# Mutating a minibinder against a plasmid stabilization protein

The starting design is a helical minibinder of 78 residues, set against a plasmid stabilization protein from Sphingobacteriaceae, or possibly one domain of it.

Target sequence: MEFEIIWTKKALTTFNDRIEYLQIHFNEKEIFHFTQRVSKTLNTIKYNPLIFRKSQILNNVYNGLIIKQVSVIYRVKDDSNLIELLAFIDNRQKPNKRLS

Starting binder sequence: QDYFLRRLRNADSDGLLPAFFAIAKLRGGDVDRIFDEIGRALSPEQIRELRRALDRNPELRDDPTYRALRAAVEKAEQ

In silico complex, binder last:
Amino acid sequence: MEFEIIWTKKALTTFNDRIEYLQIHFNEKEIFHFTQRVSKTLNTIKYNPLIFRKSQILNNVYNGLIIKQVSVIYRVKDDSNLIELLAFIDNRQKPNKRLS
Amino acid sequence: QDYFLRRLRNADSDGLLPAFFAIAKLRGGDVDRIFDEIGRALSPEQIRELRRALDRNPELRDDPTYRALRAAVEKAEQ
């Protein structure tokens, strides 16, 4: 069975926040490459929904890495063959992580 | 601009939405004109796939970018 991807309002809002943040530091071509990575990750999730790290807190929720700085959080709704995008998050703001 | 169109030609329906959302955010001021130009460049099959992606996302229907994209898709179908 093939899954379909749907966006929540929060996923769209946080996606826009990520684009806005990237605009501060990157040119349009680099942001275009980011959208390519988003598309690739969504395609990977669509055909292999369980490939990424599972949340230890929320049921059927996973963390899909797009680039070092950005992940997408999604829920797998197996009963309806849906993947619900919940949010795009900024990985650089995690406490207690010192970059090596 | 040409690299956005090149990407869109190879994307499935789930890859089209993030590209259009990003274009809207990056180009802000004339989203309707930009989507109209892109809509004329897409194949009929890509227009149908984009329509299906929009139909799957009714929660976004009040979003200005969603509305602009739907309007462009409907125009391209005519």

All structures and binding effects here are computed, not measured. The binder lays helix 2 across a largely helical face of the target, including Trp7, Leu12, Phe15 and Ile19. Binder helix 1 touches target Phe32, while helix 4 and the following loop reach target Glu4, Trp7 and Lys9.

Every mutation is in the binder, and each mutant is built from and compared with the incumbent, the best design so far.

## Mutant 1

Q: In helix 2, Phe21 packs against target Trp7, Leu12 and Phe15, and Leu26 against target Ile19, Gln23, Glu28 and Ile31. What do p.Phe21Arg and p.Leu26Met do?

A: The mutant ranks far lower. Arg21 hydrogen-bonds to target Asn16 but loses Trp7 and Leu12, and Met26 loses Ile19. A charged chain probably covers this hydrophobic patch poorly.

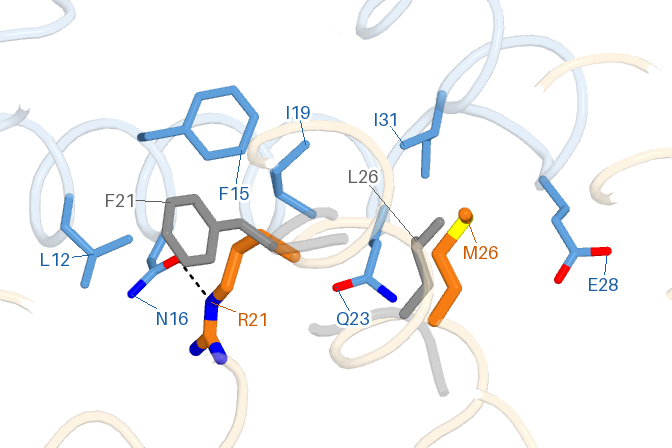
Mutations p.Phe21Arg and p.Leu26Met near target Leu12, Phe15 and Ile19, with old side chains gray, new ones orange and target residues blue. Each close-up shows one of several predicted models, with close polar atoms joined by dashes; the text follows the consensus of the predictions, so the two can differ.

## Mutant 2

Q: Pro18 in helix 2 rests on target Trp7, Phe15 and Val38, and loop residue Asp63 on target Leu12. How do p.Pro18Arg and p.Asp63Trp fare?

A: The modelled interface deteriorates sharply, and no reliable pose emerges. Arginine may be too long and charged for that hydrophobic spot, though tryptophan could also contribute.

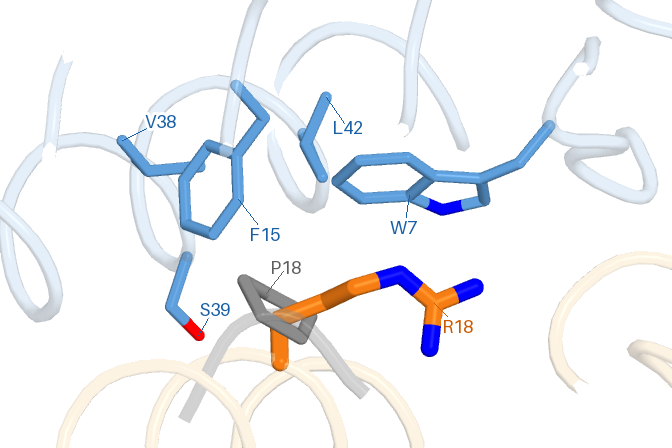
Mutation p.Pro18Arg beside target Trp7, Phe15 and Val38.

## Mutant 3

Q: Phe4 in helix 1 touches target Phe32, while Arg27 (helix 2) and Arg56 (helix 4) form salt bridges to target Glu28 and Glu4, respectively. What follows from p.Phe4Tyr, p.Arg27Lys and p.Arg56Gln?

A: The ranking is essentially unchanged, so the incumbent stays. Tyr4 keeps its packing and hydrogen-bonds to Glu28, and Lys27 preserves its bridge. Gln56 only packs against Glu4, so that bridge seems dispensable or compensated.

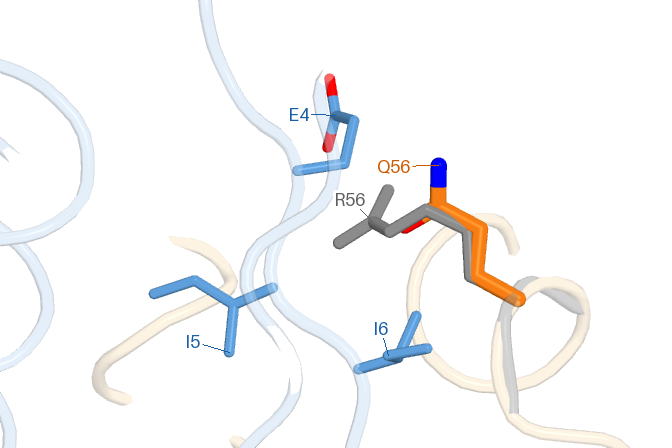
Mutation p.Arg56Gln beside target Glu4, Ile5 and Ile6.

## Mutant 4

Q: Asp14 in helix 2 pairs with target Lys46 near Glu4 and Ile5, Phe21 covers the hydrophobic patch, and loop residue Leu60 touches target Lys9 and Leu12. What about p.Asp14Asn, p.Phe21Val and p.Leu60Lys?

A: Together they are expected to reduce affinity greatly, and the binder's placement becomes uncertain. Losing a negative charge, shrinking a hydrophobic residue and placing lysine near lysine could each be responsible.

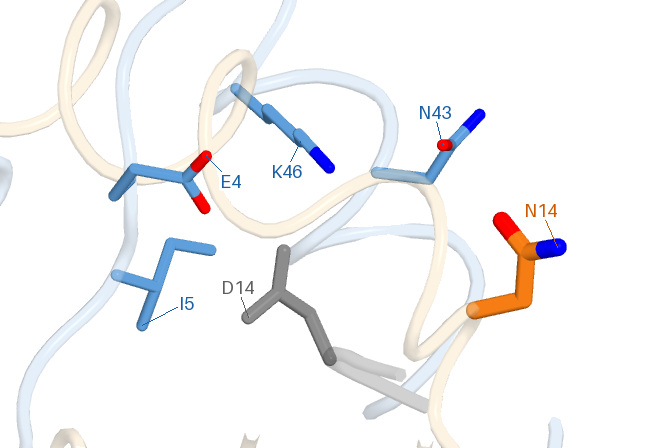
Mutation p.Asp14Asn, overlaid on the earlier pose, near target Glu4 and Lys46.

## Mutant 5

Q: In helix 2, the Gly15 backbone hydrogen-bonds to target Ser39, and Leu26 lies against target Ile19, Gln23, Glu28 and Ile31. Where do p.Gly15Ser and p.Leu26Ala rank?

A: Higher, making this the incumbent. Ser15 keeps the backbone bond, the Ala26 backbone bonds to target Gln23, and binder Thr65 gains a hydrogen bond to target Asn16. The smaller alanine may let the helix settle closer.

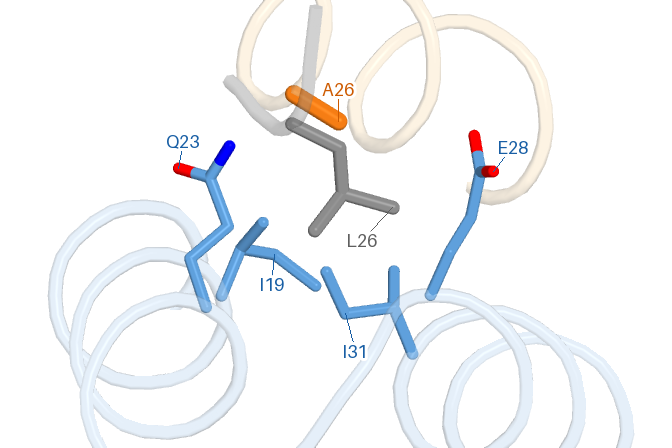
Mutation p.Leu26Ala among target Ile19, Gln23, Glu28 and Ile31.

## Mutant 6

Q: Arg7 in helix 1 leans on target Gln36, while Arg9 (helix 1) and Glu37 (helix 3) make no lasting target contact. What comes of p.Arg7Pro, p.Arg9Leu and p.Glu37Phe?

A: The design ranks much lower and has no dependable pose. Proline lacks the backbone NH that a helix needs, so it may disrupt helix 1.

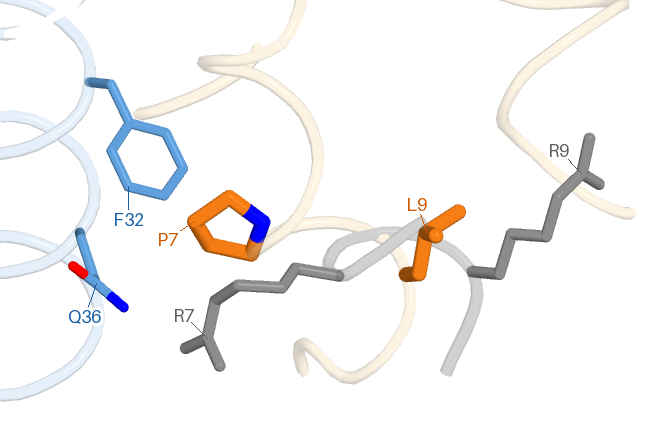
Mutations p.Arg7Pro and p.Arg9Leu, with target Phe32 and Gln36.

## Mutant 7

Q: Arg7 contacts target Gln36, and Leu60 sits against target Trp7, Lys9 and Leu12. How does the interface respond to p.Arg7Ser and p.Leu60Trp?

A: It deteriorates markedly in the model. Ser7 only grazes Gln36, and Trp60 retains just Leu12. Helix 2 also loses contacts with target Trp7, Phe15 and Gln23, suggesting that the bulky ring shifts the binder.

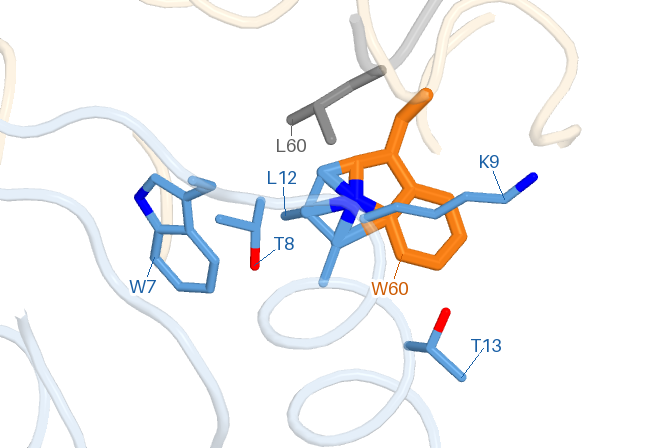
Mutation p.Leu60Trp near target Trp7, Lys9 and Leu12.

## Mutant 8

Q: The backbones of Ser15 and Ala26 bond to target Ser39 and Gln23, respectively, and Leu60 meets target Trp7, Lys9 and Leu12. What do p.Ser15Gly, p.Ala26Pro and p.Leu60Phe bring?

A: A far lower rank, without a trustworthy pose. Proline may distort helix 2, and phenylalanine may crowd the space that leucine fills.

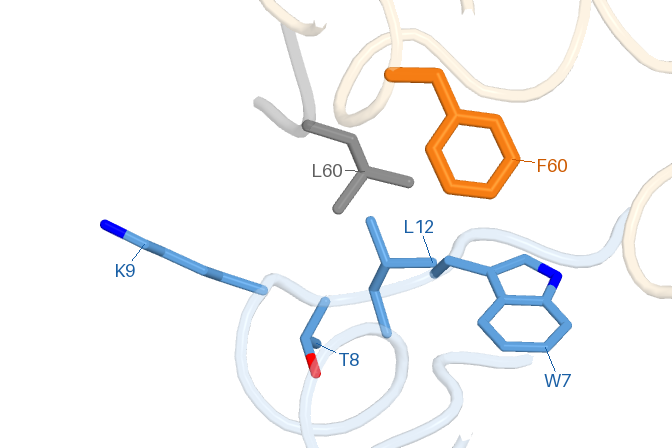
Mutation p.Leu60Phe beside target Trp7, Thr8, Lys9 and Leu12.

## Mutant 9

Q: Phe4 packs against target Phe32, and loop residue Asn57 hydrogen-bonds to the backbone of target Trp7. What happens with p.Phe4Gln and p.Asn57Tyr?

A: The pair is expected to reduce affinity severely, and the model finds no convincing placement. Glutamine gives up aromatic packing, while tyrosine probably cannot reproduce asparagine's short-range bond.

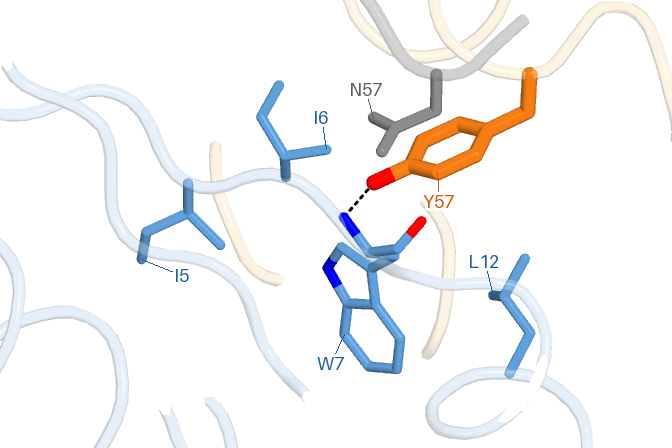
Mutation p.Asn57Tyr near target Ile6 and Trp7.

## Mutant 10

Q: Arg7 touches target Gln36, and Asp63 touches target Leu12. Do p.Arg7Leu and p.Asp63Glu alter the ranking?

A: Hardly, and the incumbent remains. Both keep those contacts, with Leu7 adding target Thr35 and Glu63 adding target Lys9. These positions appear to tolerate some variety.

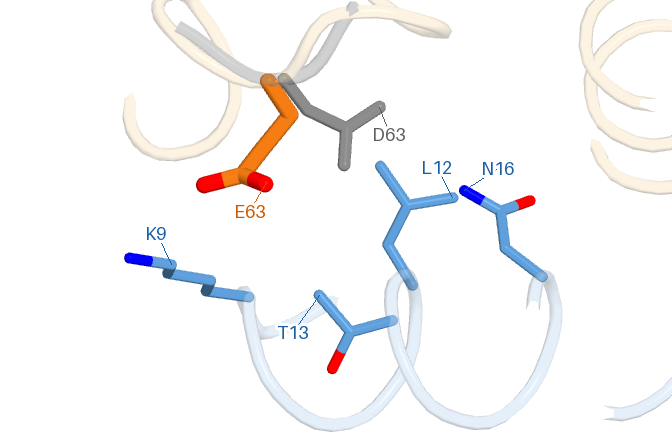
Mutation p.Asp63Glu beside target Lys9 and Leu12.

## Mutant 11

Q: Phe21 lies on target Trp7, Leu12 and Phe15, and Arg56 pairs with target Glu4. What is the effect of p.Phe21Tyr and p.Arg56Lys?

A: The modelled interface deteriorates drastically, leaving the pose unresolved. Since mutant 3 tolerates losing the Arg56 bridge, suspicion falls on tyrosine's hydroxyl, which may be costly to bury.

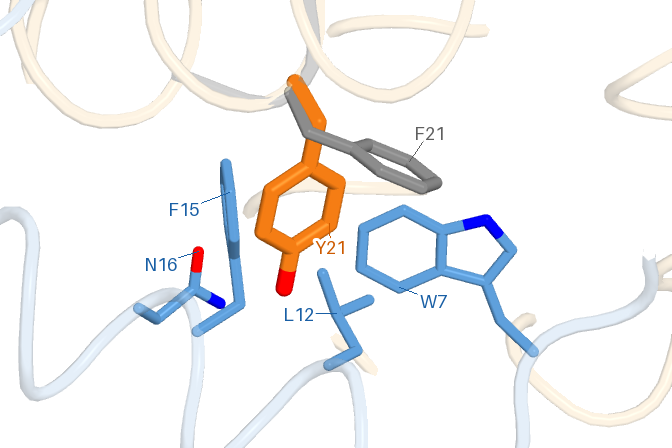
Mutation p.Phe21Tyr, overlaid on the earlier pose, with target Trp7, Leu12 and Phe15.

## Mutant 12

Q: Asp14 touches target Ile5 and pairs with Lys46, Lys25 in helix 2 lies along target Asn16 and Ile19, and loop residue Glu59 brushes target Lys9. How do p.Asp14Ala, p.Lys25Leu and p.Glu59Asp compare?

A: They rank well below the incumbent. Leu25 keeps its packing, but Ala14 forms no salt bridge, Asp59 has no stable contact, and binder Ala26 loses its bond to target Gln23. The missing bridge is a plausible cause.

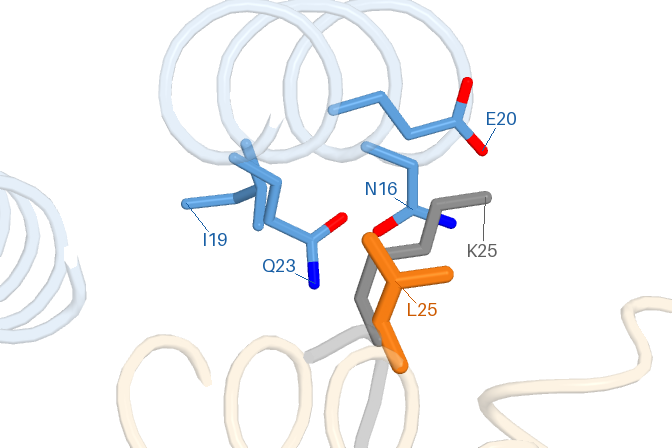
Mutation p.Lys25Leu near target Asn16, Ile19 and Glu20.

## Mutant 13

Q: Arg7 meets target Gln36, Asp63 meets target Leu12, and Leu69 in helix 5 has no regular target contact. What results from p.Arg7Phe, p.Asp63Ile and p.Leu69Val?

A: The set is expected to enhance affinity and becomes the incumbent. Phe7 spans target Gln36 and Ser39, Ile63 covers target Lys9 and Leu12, and Val69 stays off the interface. Binder Lys25 gains a salt bridge to target Glu20, and Leu60 reaches target Thr8. Broader hydrophobic coverage may explain the gain.

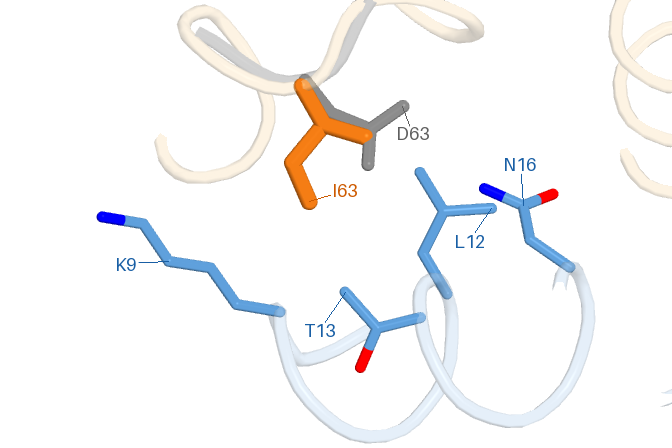
Mutation p.Asp63Ile with target Lys9 and Leu12.

## Mutant 14

Q: Pro18 contacts target Trp7, Phe15 and Val38, and Ile63 contacts target Lys9 and Leu12. Where do p.Pro18Glu and p.Ile63Glu land?

A: Far lower in rank, with no settled pose. Mutant 10 tolerates Glu63, so burying a charge at position 18 is the likelier problem.

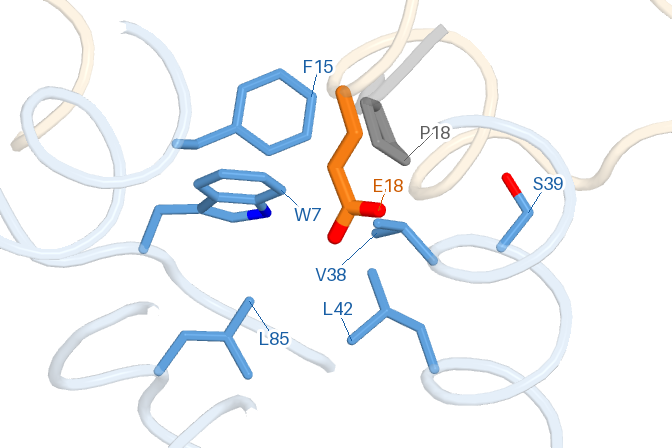
Mutation p.Pro18Glu, overlaid on the earlier pose, near target Trp7, Phe15 and Val38.

## Mutant 15

Q: Ala22 in helix 2 fits against target Phe15, Ile19 and Thr35, Arg56 pairs with target Glu4, and Asn57 bonds to the target Trp7 backbone. What do p.Ala22Ile, p.Arg56His and p.Asn57Leu do?

A: The modelled interface deteriorates heavily, and its geometry becomes unreliable. Isoleucine may overfill alanine's space, and leucine's side chain cannot hydrogen-bond.

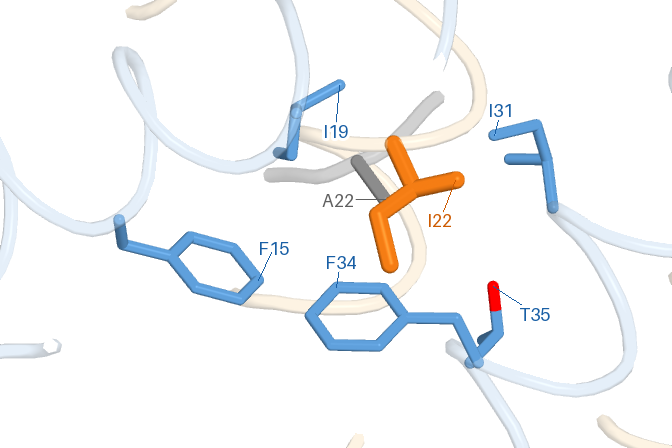
Mutation p.Ala22Ile among target Phe15, Ile19 and Thr35.

## Mutant 16

Q: Ala19 in helix 2 skims target Thr35, and Phe21 packs against target Trp7, Leu12 and Phe15. How do p.Ala19Arg and p.Phe21Trp perform?

A: The mutant ranks lower. Trp21 keeps all three partners, and Arg19 merely brushes target Thr35 and Ser39. The contacts do not explain the decline.

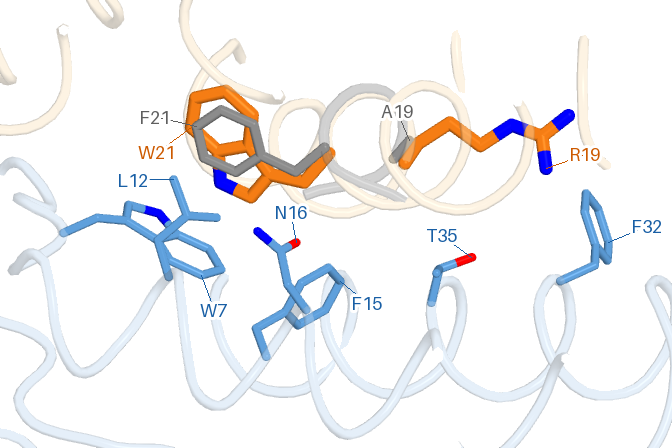
Mutations p.Ala19Arg and p.Phe21Trp, with target Trp7, Leu12, Phe15 and Thr35.

## Mutant 17

Q: Pro18 sits on target Trp7, Phe15 and Val38, while Glu37 has no persistent target contact. What follows from p.Pro18Thr and p.Glu37Tyr?

A: The modelled interface improves, and both mutations enter the incumbent. Thr18 keeps Phe15 and Val38, and Tyr37 grazes target Glu28. Binder Ser15 gains a hydrogen bond to target Ser39, although Asp14 packs less against target Lys46. Compact, uncharged threonine may suit this site, but its effect is not isolated.

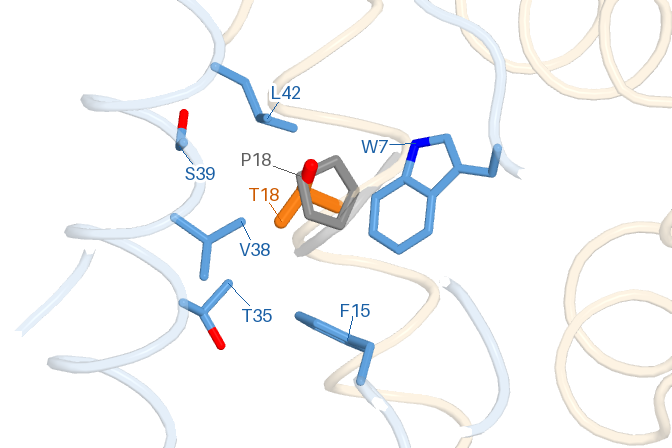
Mutation p.Pro18Thr near target Phe15, Val38 and Ser39.

## Mutant 18

Q: Ser15 hydrogen-bonds to target Ser39, and loop residue Pro58 makes no consistent target contact. What changes with p.Ser15Gly and p.Pro58Ala?

A: The rank holds about level, and the incumbent stays. Gly15 scarcely meets Ser39, and Ala58 remains off the interface, so serine's bond seems to contribute little.

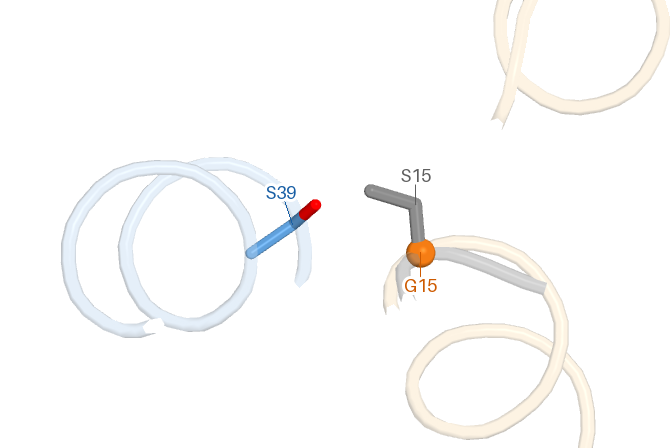
Mutation p.Ser15Gly beside target Ser39.

## Mutant 19

Q: Ala19 lightly touches target Thr35, and Phe21 covers target Trp7, Leu12 and Phe15. What is the result of p.Ala19Leu and p.Phe21Thr?

A: They are expected to reduce affinity substantially. Leu19 packs against target Phe32 and Thr35, and contacts elsewhere reshuffle, but Thr21 retains only Phe15. The gains apparently cannot replace the aromatic ring.

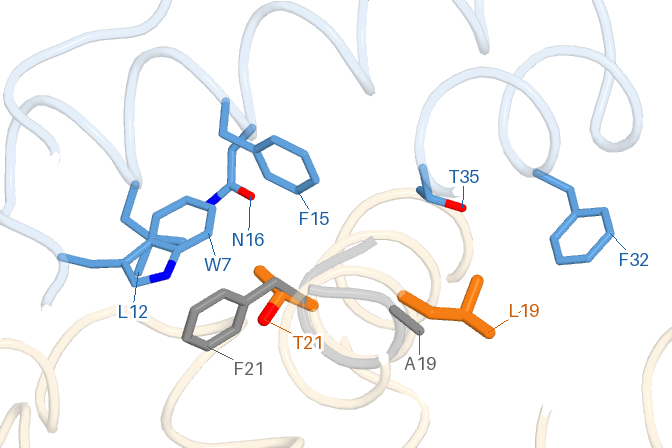
Mutations p.Ala19Leu and p.Phe21Thr, with target Trp7, Leu12, Phe15, Phe32 and Thr35.

## The final design and what the target wants

The best design is mutant 17, which ranks far higher than the start and has a confidently predicted interface. It carries p.Arg7Phe, p.Gly15Ser, p.Pro18Thr, p.Leu26Ala, p.Glu37Tyr, p.Asp63Ile and p.Leu69Val.

Final binder sequence: QDYFLRFLRNADSDSLLTAFFAIAKARGGDVDRIFDYIGRALSPEQIRELRRALDRNPELRDIPTYRAVRAAVEKAEQ

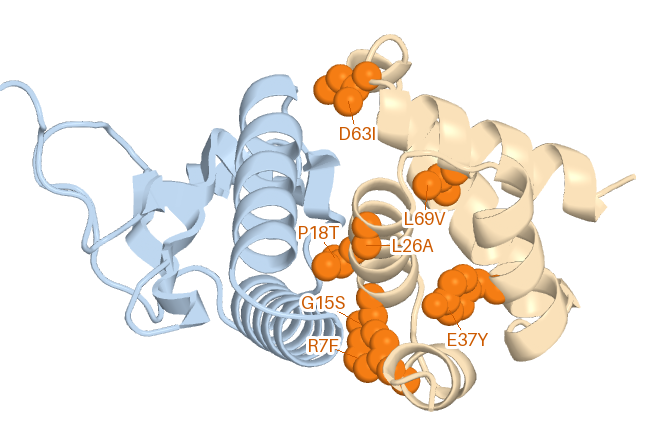
The final complex, with the target pale blue, the binder pale orange and side chains that differ from the start as orange spheres.

Because mutations always come in groups, individual preferences are inferences. The predictions favor phenylalanine at binder position 21, over target Trp7, Leu12 and Phe15, since every mutant replacing it ranks lower. Nearby they favor compact, uncharged residues: Thr18 on target Phe15 and Val38, Ala22 on target Phe15 and Ile19, and Ala26 beside target Gln23.

On the flanks, they favor aromatic residues at binder positions 4 and 7, near target Phe32 and Gln36, and aliphatic Leu60 and Ile63 against target Lys9 and Leu12. Polar contacts worth keeping are binder Asp14 to target Lys46, Asn57 to the target Trp7 backbone, and possibly Lys25 to target Glu20. The side-chain bonds of binder Ser15 and Arg56 look less important.

The predictions disfavor charge at binder position 18, extra bulk at 22, rings or lysine at 60, and new prolines in the helices that touch the target.